Biochemist: The target is the transposase IS110-like N-terminal domain-containing protein from Hyphomicrobiales.

Target sequence: MDEITRIGMDTSKHVFQLHGVNAAEEVVLRKKLRRSQMIAFFEQMPPTVIAIEACGGSHYWARFLSSFGHEVKLIAPQLAKVYVRRGKNDAADAEALCEAASRPTMRFVPVKTAEQQAALMLVGVRERLILNRIGLP

Starting minibinder: LKGFSKEEIEEILEAAEEDFDKKLKVAKKSPYFDDEVQLQADLFYFYLKKARKSLKEDDYKYLAEYLDAMFFHLIEALQLIEEIEELQ

Predicted starting complex, target first:
Amino acid sequence: MDEITRIGMDTSKHVFQLHGVNAAEEVVLRKKLRRSQMIAFFEQMPPTVIAIEACGGSHYWARFLSSFGHEVKLIAPQLAKVYVRRGKNDAADAEALCEAASRPTMRFVPVKTAEQQAALMLVGVRERLILNRIGLP
Amino acid sequence: LKGFSKEEIEEILEAAEEDFDKKLKVAKKSPYFDDEVQLQADLFYFYLKKARKSLKEDDYKYLAEYLDAMFFHLIEALQLIEEIEELQ
Repeated sequence: MDEITRIGMDTSKHVFQLHGVNAAEEVVLRKKLRRSQMIAFFEQMPPTVIAIEACGGSHYWARFLSSFGHEVKLIAPQLAKVYVRRGKNDAADAEALCEAASRPTMRFVPVKTAEQQAALMLVGVRERLILNRIGLP
Repeated sequence: LKGFSKEEIEEILEAAEEDFDKKLKVAKKSPYFDDEVQLQADLFYFYLKKARKSLKEDDYKYLAEYLDAMFFHLIEALQLIEEIEELQ
């Protein structure tokens, strides 16, 4: 059993699905974690590469996991779906992210700062408030 | 934060809190409500309180970080609540 070098993590459901490989590209980790278990798991883990699908919450996860020394790669959904094996499930999504992050030509989404993300969210809520006031859906 | 007045941010926080309070109240009635949802909700309120204190004291050193964490936990809680609704 060799050291984990890269993890794909699917965060789209109640539990997070992890797919981890070693330097030989052998699967050495398949695990489900509740959100409450994430801190302890990654804090105890030696620094590794973690691939996550870019979405609203993923930038926060990236900054959080990076504080433990991990290298977090955000992958746009349209690029990640190219690597999904046949079948639709959380394990397949996590495996696809792990595979996509290994490709030399993969373009990763830059991680937003806390200020950038907060401003984006404030804009979004303000727009929703304006729409509600004038009765638009 | 650039482009937002103190008053605008306070209004946004009030709207977010009001919306979430309603959704959380409904979610707590579900047999599928659990400590994961409660944790995210508690963290949302924690950072909401921090952001409000920063605004009240005109101390903006950490405001962006508090808002970022607040919105993160709000979204996490809302996602978990949506999952609870799908189980019913």

Structural biologist: Every structure and binding outcome here is a computed prediction, not a measurement.

Biochemist: What does F4->S do? Binder F4 sits in a loop, against target L122, V123 and R126.

Structural biologist: Predicted stability holds level, so the start remains the running best. Serine only grazes target L122, and binder E8 loses its salt bridge to target R126. Binder I12 now meets that arginine, perhaps compensating.

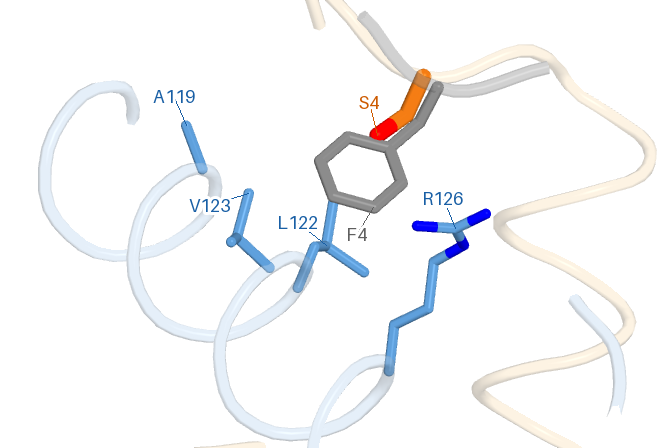
F4->S beside target A119, L122, V123 and R126, with the old side chain gray, the new orange and target residues blue. Throughout, dashed lines are the polar contacts of just the one model drawn; some don't hold up in repeat predictions, and the text doesn't count them.

Biochemist: And F71->Y, where the helix 3 ring lies against target M121, L122 and V125?

Structural biologist: No real change is predicted, and F71 stays. Tyrosine keeps only M121, but binder L67 picks up target A118 and M121, which may offset the missing contacts.

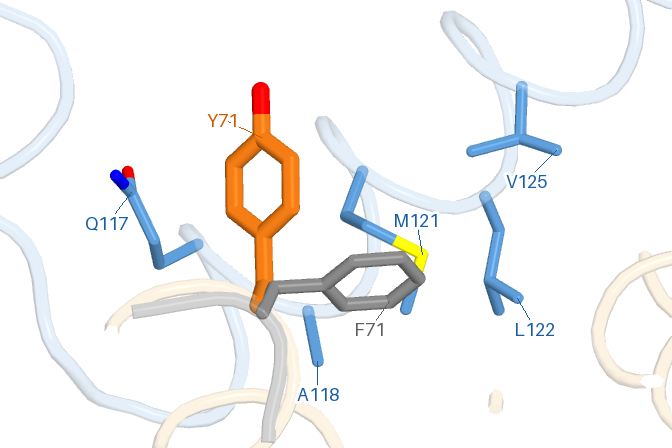
F71->Y with target M121, L122 and V125.

Biochemist: What about D58->G, at a loop position with no steady target contact?

Structural biologist: It is a predicted tie and is set aside. Glycine doesn't engage the target either.

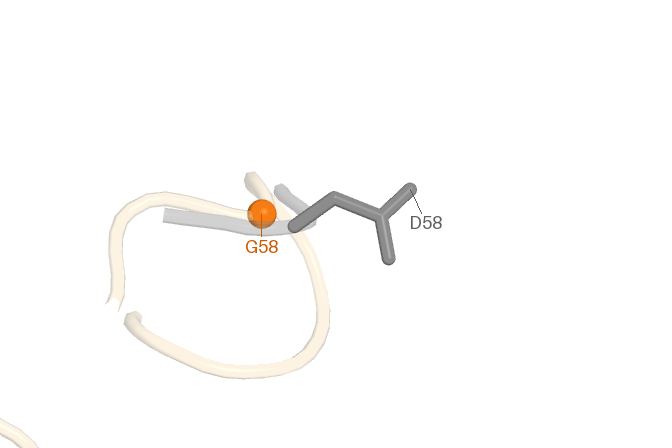
D58->G, with no target residue nearby.

Biochemist: In helix 3, binder L80 rests on target H14 and R35. How does L80->E fare?

Structural biologist: The complex is predicted to be about as stable, so leucine stays. Glutamate hydrogen-bonds to H14, possibly balancing the lost R35 contact and the lost salt bridge between binder D34 and target R34.

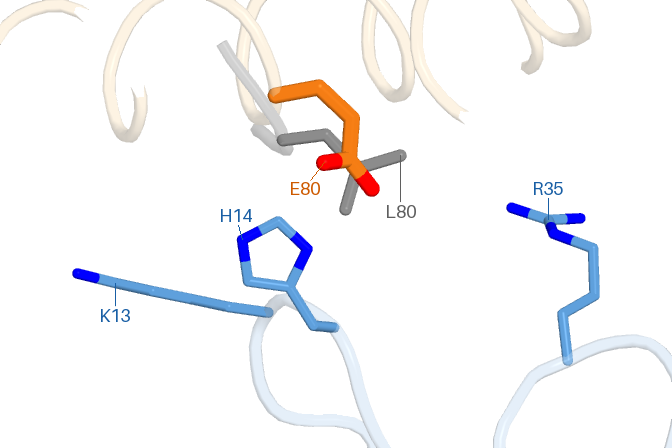
L80->E with target K13, H14 and R35.

Biochemist: L24->H changes a helix 1 residue with no lasting target contact. What happens?

Structural biologist: It is predicted to stabilize the complex and becomes the running best. Histidine has no target partner either. Elsewhere, binder G3 gains a backbone hydrogen bond to target R126, and binder E11 meets target L129. The effect may be indirect; local contacts don't explain it.

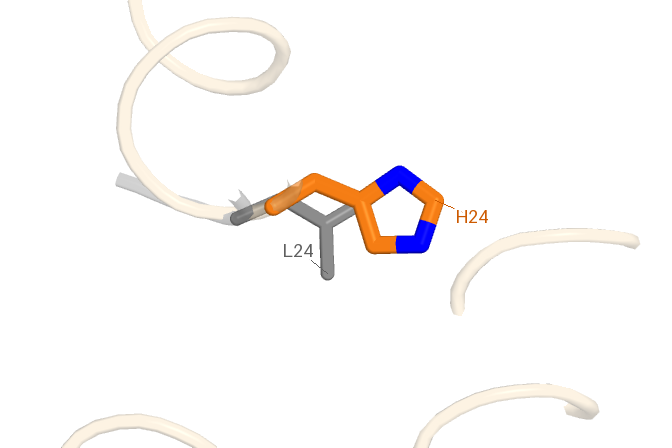
L24->H, with no target residue in range.

Biochemist: With H24 carried forward, what about E76->W? That helix 3 glutamate forms a salt bridge with target R35.

Structural biologist: A large predicted loss rules it out. Tryptophan lies against target F16 instead, and binder E83 loses its hydrogen bond to the backbone of target H14. Trading a charge pair for a bulky ring probably suits this basic patch poorly.

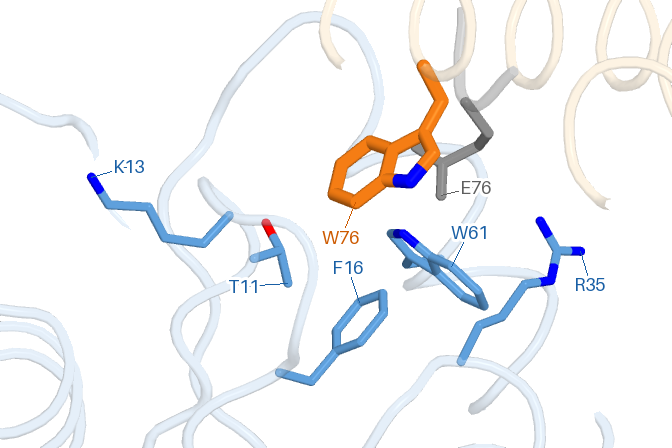
E76->W with target K13, F16, R35 and W61.

Biochemist: Take L74->E + Q79->K, both in helix 3. L74 has no steady target partner, while Q79 hydrogen-bonds to target R35.

Structural biologist: The pair gives a predicted gain and joins H24 in the running best. E74 stays off the target. K79 hydrogen-bonds to the backbone of target T11, despite the nearby positive charge of R35, and binder I75 settles against target G56 and G57. That closer fit may help, but neither substitution can be credited alone.

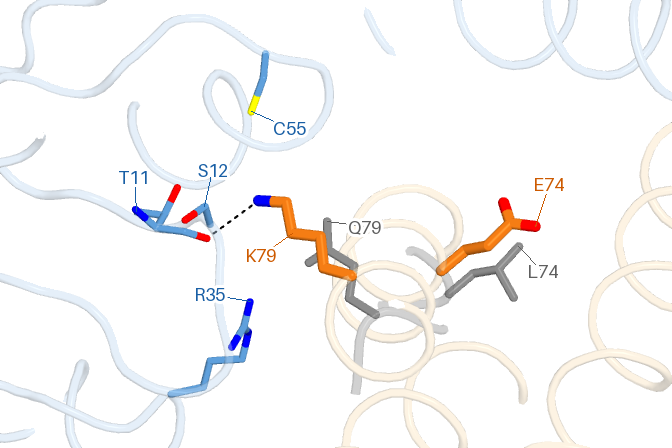
L74->E + Q79->K with target T11, S12, R35 and C55.

Biochemist: How about E14->Q + V26->K, at helix 1 positions that don't engage the target?

Structural biologist: The prediction hardly moves, and neither is kept. Both new side chains also lack steady target contacts.

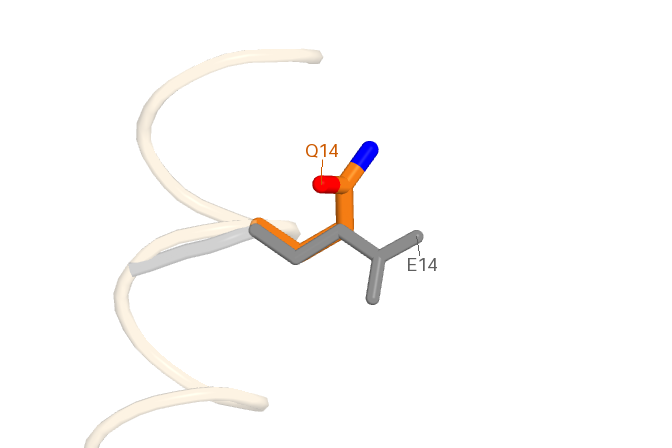
E14->Q, with no target residue close by.

Biochemist: Binder L67, in helix 3, touches target L122. What comes of L67->E?

Structural biologist: It is predicted to destabilize the complex severely and is dropped. No reliable bound arrangement emerges, so new contacts are unknown. A likely cause is the cost of burying a charge against a hydrophobic surface.

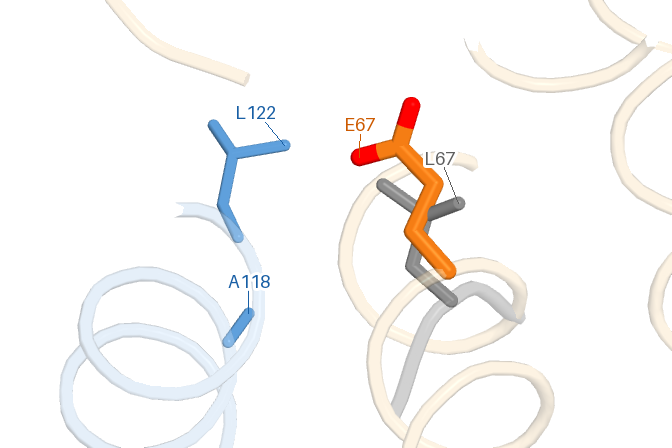
L67->E with target A118 and L122.

Biochemist: And D68->N + E76->Q in helix 3? D68 makes a salt bridge with target R63 and touches target A114; E76 pairs with target R35.

Structural biologist: The predicted loss is large, so both acids stay. N68 hydrogen-bonds to R63 and the A114 backbone, and Q76 still touches R35, but both salt bridges vanish. Binder I75 also leaves target G57 and M121. Since amides roughly preserve size, charge probably matters, though each position's share is unclear.

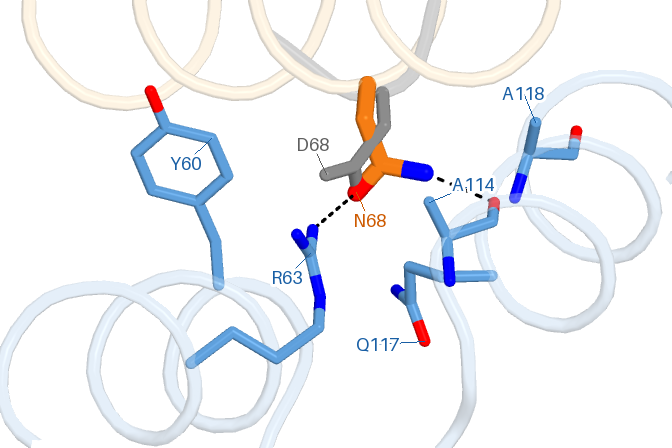
D68->N with target R63, A114 and Q117.

Biochemist: What does Q88->E do at the binder's C-terminus, which has no regular target contact?

Structural biologist: It is predicted to be neutral and isn't adopted. The added charge finds no steady partner on the target.

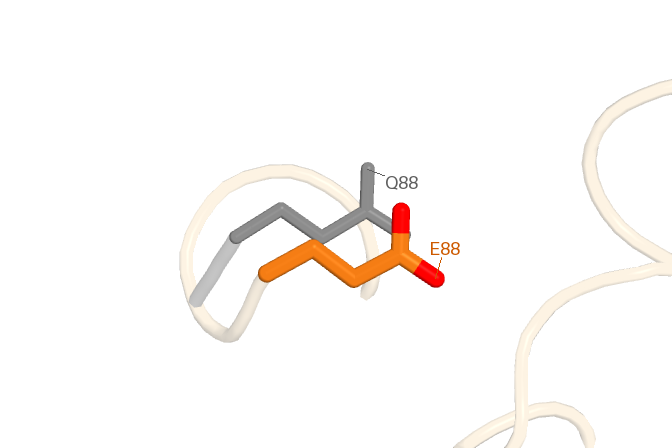
Q88->E, with no target residue nearby.

Biochemist: Consider K61->E + E65->I. Loop residue K61 is off the interface, and E65 in helix 3 just brushes target A114.

Structural biologist: Predicted stability is much the same, and the running best stands. E61 and I65 remain equally peripheral. Binder I12 gains target I130 while binder I9 loses target L122, perhaps an even trade.

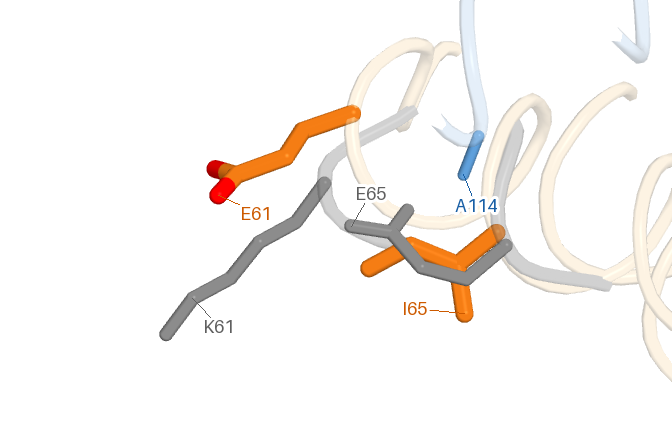
K61->E + E65->I with target A114.

Biochemist: And F33->Y, in a loop with no consistent target contact at that position?

Structural biologist: Neither gain nor loss is predicted, so F33 remains. The extra hydroxyl picks up nothing on the target.

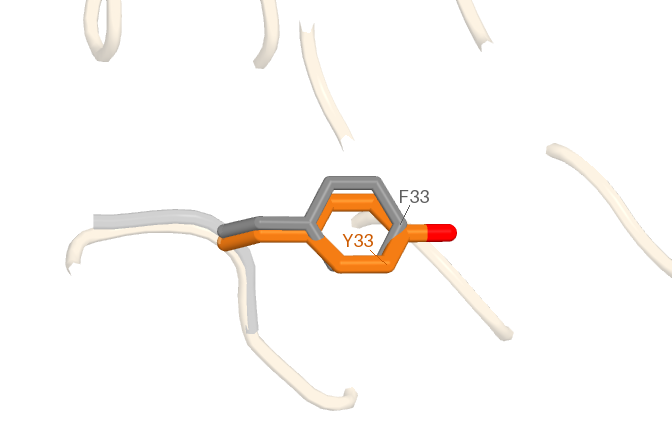
F33->Y, with no target residue in range.

Biochemist: What about E14->Q alone, off the interface in helix 1?

Structural biologist: It comes out level in the prediction and is left behind. Q14 makes no steady contact. Binder K23 approaches the like-charged target R128, without evident cost.

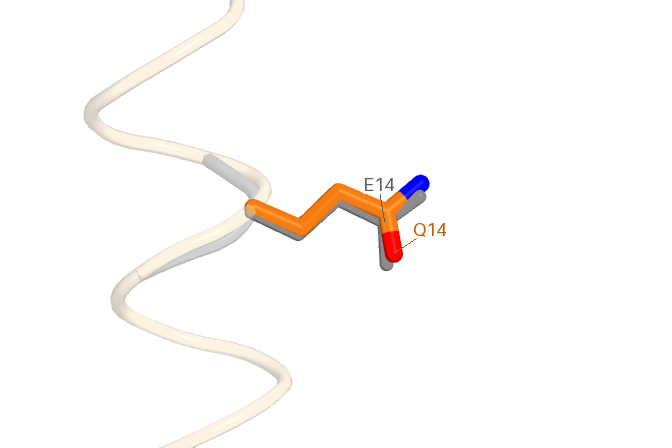
E14->Q, with no target residue close enough to show.

Biochemist: How does D19->E + K79->Q fare? D19 in helix 1 has no target partner; K79 bonds to the backbone of target T11, near target R35.

Structural biologist: The result is a predicted tie, so neither is kept. The longer E19 forms a salt bridge with target R128, and Q79 hydrogen-bonds to target R35 and the backbones of T11 and S12. Those contacts don't explain the lack of gain, but lysine seems dispensable here, at least alongside E19.

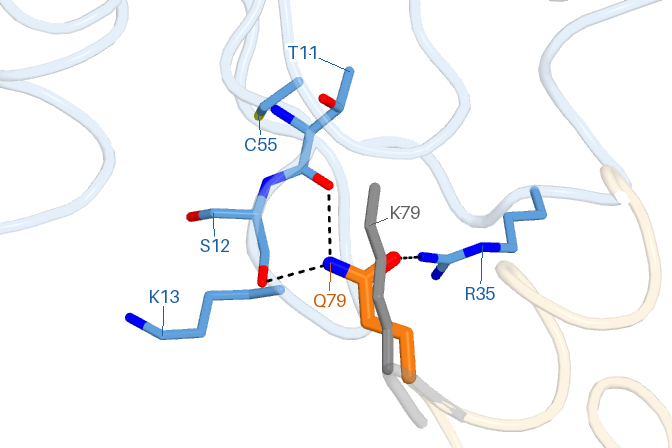
K79->Q with target T11, S12 and R35.

Biochemist: F4->G + D34->G alters two loop residues. F4 touches target L122, V123 and R126, and D34 pairs with target R34. What follows?

Structural biologist: This variant is predicted to destabilize the complex greatly and is discarded. The binder can't be placed with confidence. Earlier variants tolerate losing either the ring or that salt bridge, so losing both, or the flexibility glycine brings, may be responsible.

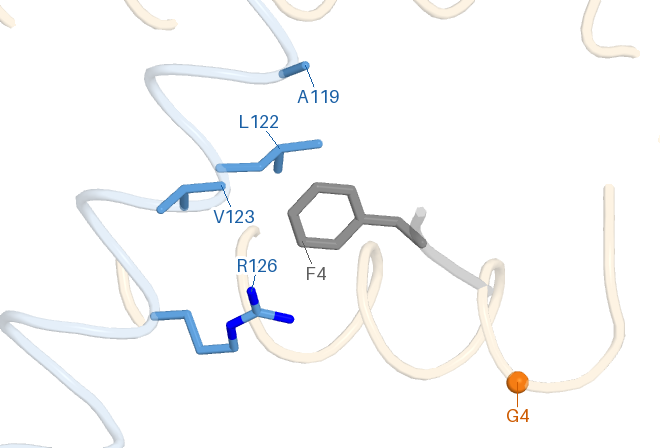
F4->G, laid onto the earlier design's pose, with target L122, V123 and R126.

Biochemist: What about E36->Y + E83->T? E36 in helix 2 touches target R34 and hydrogen-bonds to target S36 and the R35 backbone. E83 in helix 3 lies against target K13 and H14, bonding to the histidine's side chain and backbone.

Structural biologist: That is a predicted loss, and both glutamates stay. Y36 rests on target R35 and S36, and T83 on H14, but the hydrogen bonds disappear. Simple contact probably can't replace them, though either substitution could be the main cause.

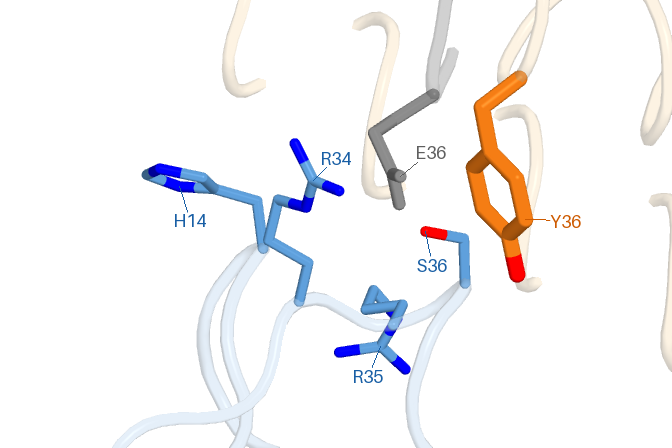
E36->Y with target H14, R34, R35 and S36.

Biochemist: Which design is best overall?

Structural biologist: The one carrying L24->H + L74->E + Q79->K, a predicted gain over the start with a confidently modelled interface.

Final sequence: LKGFSKEEIEEILEAAEEDFDKKHKVAKKSPYFDDEVQLQADLFYFYLKKARKSLKEDDYKYLAEYLDAMFFHEIEALKLIEEIEELQ

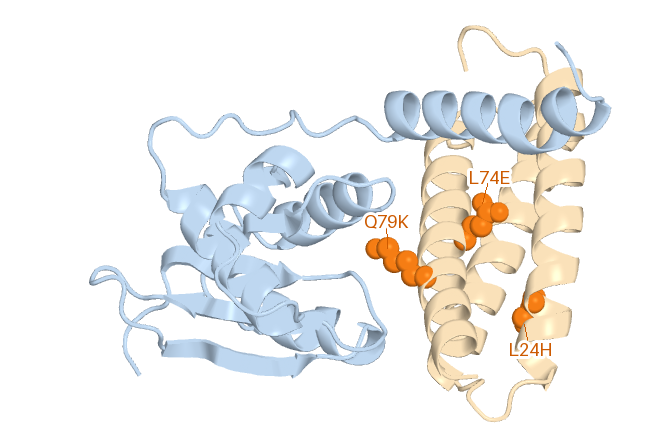
The final complex, with the target pale blue, the binder pale orange and side chains that differ from the start as orange spheres.

Biochemist: So what does this target want from a binder?

Structural biologist: The predictions favor a hydrophobic face on helix 3, supported by acidic side chains. Binder L67, F71 and I75 cover target M121, L122 and V125, with tyrosine tolerated at 71. Binder F72 meets target Y60 and W61, and binder I9 and I12 add to the L122 patch, though no variant tests those three.

Around that face, they favor binder D68 and E76 opposite target R63 and R35, and hydrogen-bonding glutamates at binder 36 and 83 for target S36 and H14. Much of that evidence comes from paired substitutions. Binder 79 suits a long hydrogen-bond donor that reaches the backbone of target T11, and 80 accepts leucine or glutamate. Binder H24 and E74 accompany the predicted gains without steady target contact, while other substitutions confined to positions off the interface change little.

The predictions argue against an acid at binder 67, tryptophan at 76, neutralizing 68 and 76 together, giving up the hydrogen bonds at both 36 and 83, and placing glycine at both 4 and 34.